Refining a minibinder against a HicB-like antitoxin

The target is a bacterial protein containing a HicB-like antitoxin domain.

Target sequence (possibly one domain of the protein): MKATKNLTYRVVVEKEKYKDGSTVYVSQVPTLGISDYGPTIEEALDNTQKLIKFHIESLIEEGEEVPGPDDANNIIVTNSEVSISSNRKLVLT

Starting binder: MSKETKEALKIIKEIQKLLENFDPNDEKQVEKLRKLLVKLDKLKKAVGIPSPPSIPGYHIKELPFTSGKVSKKEIERYLKNLKRYLRKAERILQ

All structures and outcomes here are computed predictions, and none has been checked by experiment.

Trial 1 makes the binder mutations D41->N/S54->A. D41, in helix 2, hydrogen-bonds to target Y37, and loop residue S54 to target S35. How is binding affected?

Prediction: Favourably; binding improves. N41 keeps its hydrogen bond, A54 keeps the backbone pairing with target S35, and both now rest against target Y37. Less polar neighbours may suit that aromatic ring, though neither mutation can be credited separately. This design becomes the template, the best so far, on which trials are built and judged.

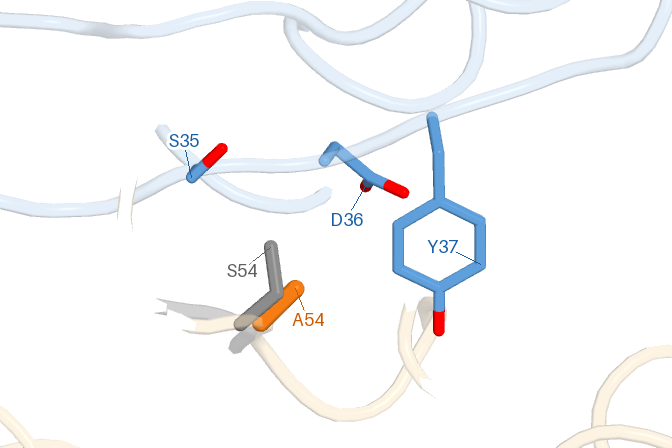
S54->A beside target S35, D36 and Y37, with the old side chain gray, the new one orange and target residues blue. These views use one predicted model apiece and draw its polar contacts as dashes; the text counts only contacts that most of the models share.

Trial 2 is K61->Y/R84->Y. In the binder's loop, K61 touches target Y18, D20 and S22. In helix 3, R84 lies against target S58 and L59 and forms a salt bridge with target E62. Are these mutations worth keeping?

Prediction: No, binding declines. Y61 moves to target Y37, while Y84 meets target L59, E62 and E64. These contacts probably fail to repay the salt bridges lost with target D20 and E62.

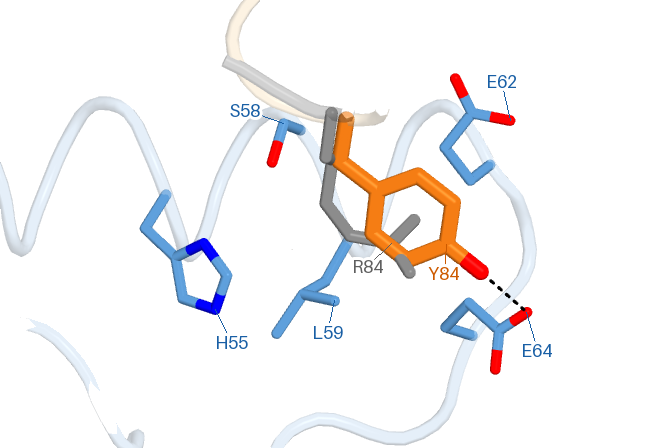
R84->Y with target S58, L59, E62 and E64.

Trial 3 is L9->I/K39->Q/I60->P. Of these binder residues, only I60 has a steady contact, from the loop to target Y37. Is binding weaker or stronger?

Prediction: Weaker. P60 still touches target Y37, but binder N41, S51 and P52 each lose a contact with it. I9 and Q39, in helices 1 and 2, find no steady partner. The contacts do not reveal which mutation is responsible.

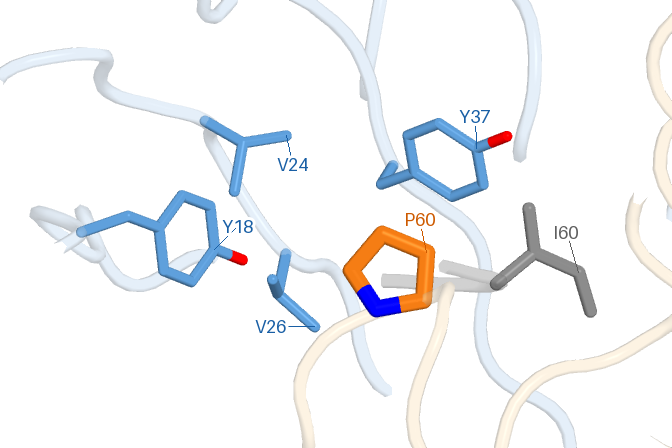
I60->P with target Y18, V24, V26 and Y37.

Trial 4 is I55->L/P56->N/R87->W. In the binder's loop, I55 grazes target S35 and P56 sits against target Q28 and S35. R87, in helix 3, pairs with target E62. Would you agree that this variant binds better than the template?

Prediction: Disagree; it binds far worse. All three new side chains only brush the target, and target E62 loses its salt bridges to binder positions 87 and 91. Losing both charge pairing and proline's stiffness may explain the drop.

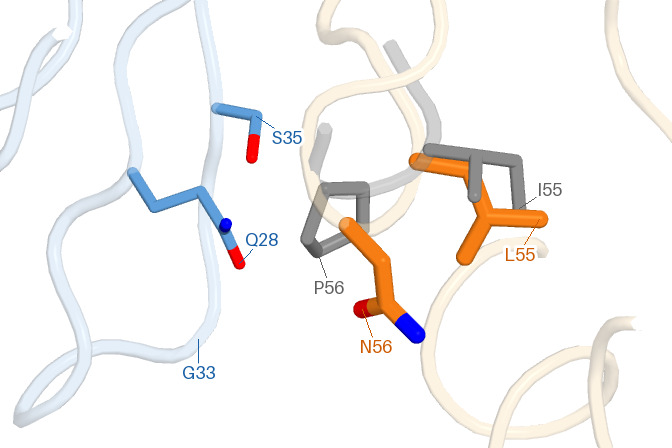
I55->L/P56->N with target Q28, G33 and S35.

Trial 5 is I55->F/R84->L. Binder I55 hardly reaches target S35, whereas R84 engages target S58, L59 and E62. What is the effect on binding?

Prediction: Unfavourable; binding suffers. F55 remains marginal despite its size. L84 settles along the target helix but cannot form a salt bridge, which suggests that hydrophobic contact is an incomplete substitute for arginine.

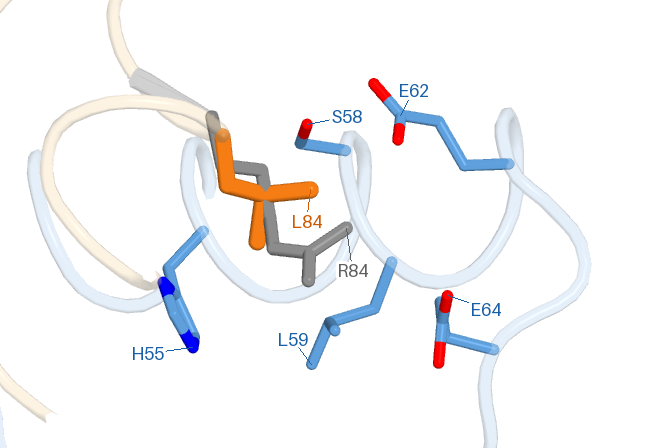
R84->L with target H55, S58, L59 and E62.

Trial 6 is H59->S/I60->P/E62->A, all in the binder's loop. H59 touches target Y18, V24 and Y37, I60 touches target Y37, and binder E62 touches target Y18. Would adopting these help?

Prediction: Yes, binding improves, and this becomes the template. S59 hydrogen-bonds to target Y18, P60 stays on target Y37, and A62 has no steady partner. Binder K44 and P53 gain contacts with target N47 and L51, respectively, so the loop may sit more favourably. Since I60->P also appeared in the weaker trial 3, proline is no guarantee of a gain.

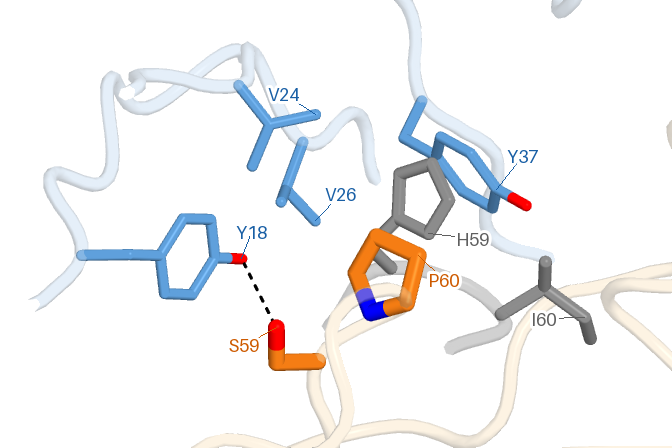
H59->S/I60->P with target Y18, V24, V26 and Y37.

Trial 7 is P50->L/S51->V/R77->E. In the binder's loop, P50 nestles against target K50, L51 and F54, and S51 hydrogen-bonds to target D36. R77, in helix 3, bonds to the backbone of target P30 and T31. Weaker or stronger?

Prediction: Much weaker, with no reliable bound arrangement. Valine and glutamate side chains cannot donate the hydrogen bonds that serine and arginine can, which may contribute.

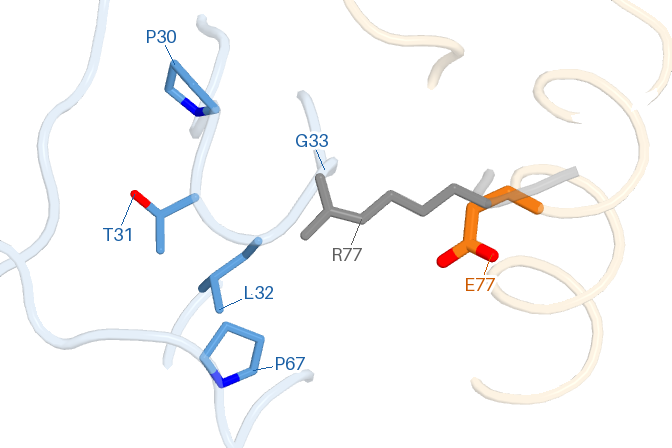
R77->E with target P30, T31, L32 and G33.

Trial 8 is P50->A/F65->H/Y85->K. Binder P50 and helix 3 residue Y85 share target L51 and F54, while loop residue F65 touches target E16. The claim is that this variant beats the template. Agree or disagree?

Prediction: Disagree; binding is far worse, and the binder cannot be placed with confidence. Shrinking one side chain and charging another plausibly spoils the cover over a hydrophobic patch.

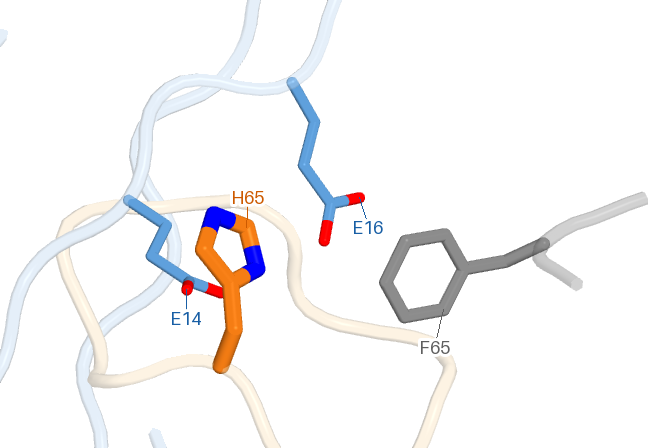
F65->H with target E14 and E16, the variant overlaid on the template's pose.

Trial 9 is M1->P/F65->L. Binder M1 has no steady partner, and F65 leans on target E16. How does binding respond?

Prediction: It is about unchanged, and the template stays. Neither new residue holds a target contact. The contact with target E16 therefore looks dispensable, which points suspicion in trial 8 toward the other two mutations.

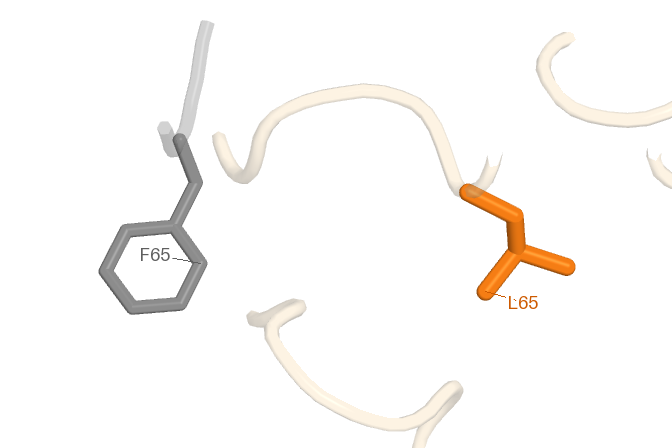
F65->L, with the template overlaid on the variant's pose and no target residue near enough to draw.

Trial 10 is K44->E/R84->M. Binder K44, in helix 2, hydrogen-bonds to target N47, and R84 pairs with target E62. Is this variant worth adopting?

Prediction: No, binding declines. E44 only skims target N47, and M84 lies against target S58, L59 and E62 without a salt bridge. Either lost polar interaction could account for the decline.

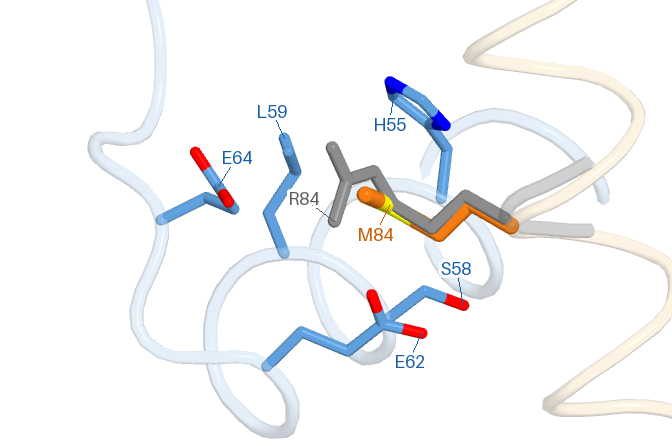
R84->M with target S58, L59 and E62.

Trial 11 is A54->S/K61->R. Binder A54 touches target S35 and Y37, and K61 touches target Y18 and S22. Does binding strengthen or weaken?

Prediction: It weakens greatly. S54 keeps the backbone pairing but leaves target Y37, while R61 keeps lysine's contacts and adds a salt bridge to target D20. Binder K44 also loses its bond to target N47. A preference for alanine at 54 would fit trial 1, but these modest changes hardly explain so large a drop.

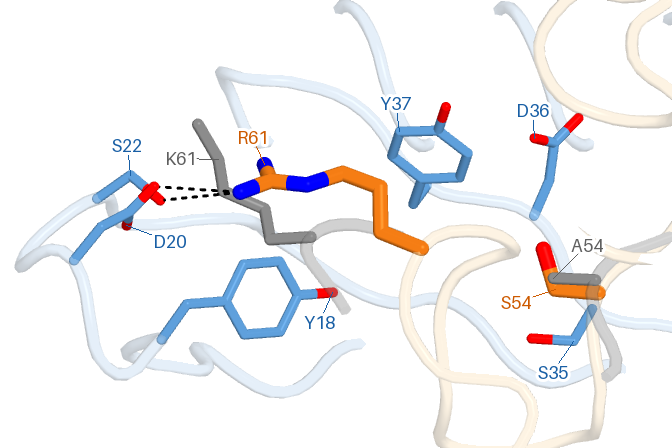
A54->S/K61->R with target Y18, D20, S22, S35 and Y37.

Trial 12 is P53->W/R84->Y/A89->M. Binder loop residue P53 rests on target L51. In helix 3, R84 pairs with target E62 and A89 grazes target F54. Do you agree that this makes a better binder?

Prediction: Disagree; it binds far worse, and no dependable complex emerges. The bulkier residues at 53 and 89 may crowd the target helix, compounding the loss of arginine.

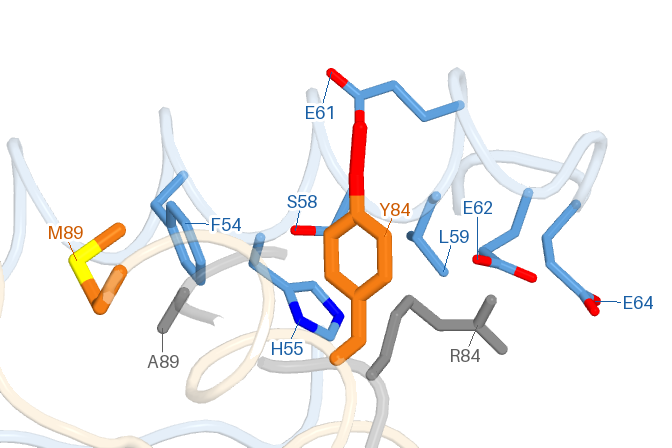
R84->Y/A89->M with target F54, S58, L59 and E62.

Trial 13 is K61->N/R77->Q/R87->P. Binder K61 touches target Y18 and S22, R77 holds the target loop from P30 to G33, and R87 pairs with target E62. How would you characterise the effect?

Prediction: Very unfavourable; binding suffers greatly and the binder's placement is uncertain. Likely causes are the removal of three positive charges and a proline that could disrupt helix 3.

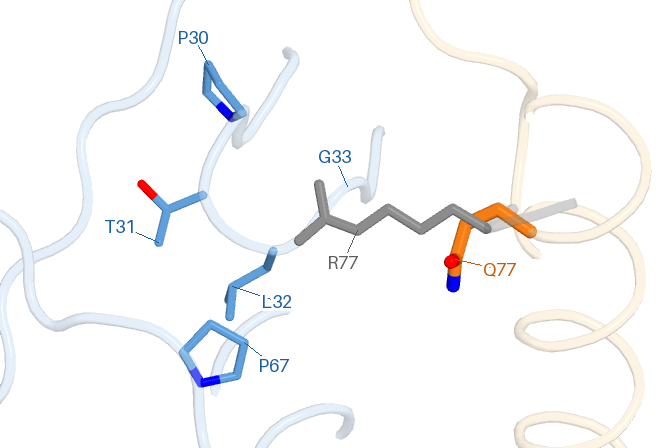
R77->Q with target P30, T31, L32 and G33.

Trial 14 is A54->P/R77->F/A89->P. Binder A54 pairs backbones with target S35, R77 bonds to target P30 and T31, and A89 lies at the edge of target F54. Should these mutations be kept?

Prediction: No, binding declines sharply, leaving no trustworthy bound structure. Proline lacks a backbone NH, so it could upset both the pairing at 54 and the helix at 89. Phenylalanine also cannot supply arginine's hydrogen bonds.

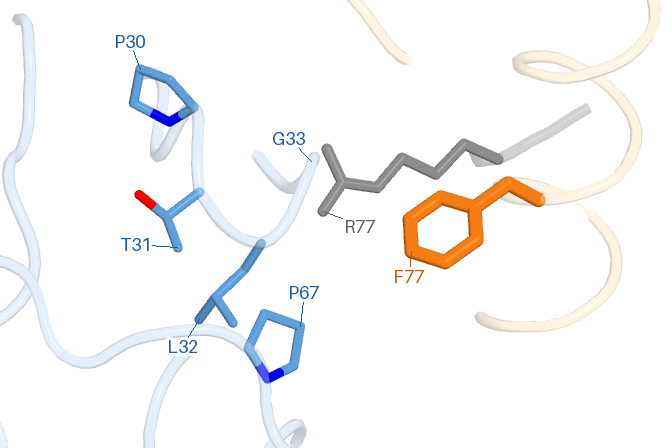
R77->F with target P30, T31, L32 and G33.

Trial 15 is R77->L/R84->K/R91->E, all in the binder's helix 3. R77 bonds to the target backbone, while R84 and R91 pair with target E62 and E61, respectively. Weaker or stronger?

Prediction: Weaker. L77 touches only target G33, and E91 brings a negative charge close to target E61. K84 forms salt bridges with target E62 and E64, so the cost may lie mainly in lost hydrogen bonds at 77 and repulsion at 91.

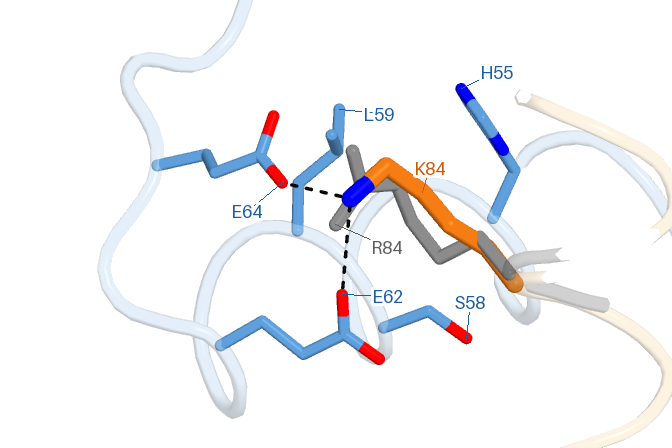
R84->K with target L59, E62 and E64.

Trial 16 is K44->R/P53->Y/P60->S. Binder K44 bonds to target N47, while P53 and P60 rest on target L51 and Y37, respectively. The claim is that binding improves. Agree or disagree?

Prediction: Disagree; it is far worse. R44 keeps its bond and Y53 reaches target I34, L51 and H55, but S60 leaves target Y37. Replacing two prolines may loosen the loop by more than the new contacts can offset.

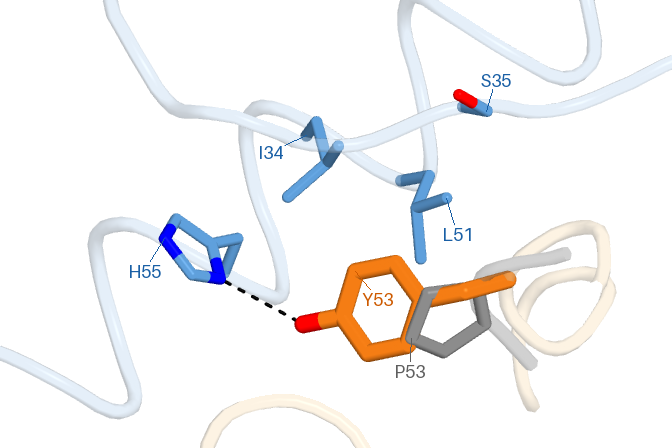
P53->Y with target I34, S35, L51 and H55.

The best design overall comes from trial 6. It carries D41->N/S54->A/H59->S/I60->P/E62->A and is predicted to bind far better than the start, with a confidently modelled interface.

Final binder: MSKETKEALKIIKEIQKLLENFDPNDEKQVEKLRKLLVKLNKLKKAVGIPSPPAIPGYSPKALPFTSGKVSKKEIERYLKNLKRYLRKAERILQ

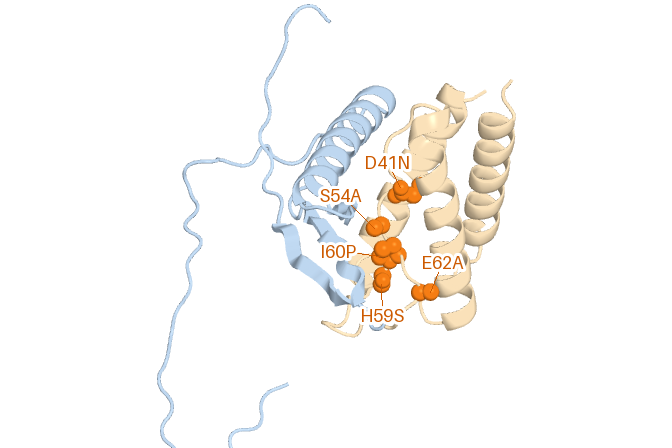
The final complex, with the target pale blue, the binder pale orange and side chains that differ from the start as orange spheres.

Because mutations came in groups, preferences at single positions are inferences. Along target S35 to Y37, the predictions favour neutral, compact binder residues: N41 and S51 for hydrogen bonds, A54 for backbone pairing, and P60 against the ring. Nearby, binder S59 and K61 meet target Y18. Target L51 and F54 call for hydrophobic cover from binder P50, P53, Y85 and I92.

The predictions also favour positive side chains at binder 84, 87, 88 and 91, facing target E57, E61 and E62, with arginine at binder 77 to hydrogen-bond to the target backbone. They argue against acidic residues on this face, prolines within helix 3, bulky rings at binder 53 and removal of the loop's interface prolines.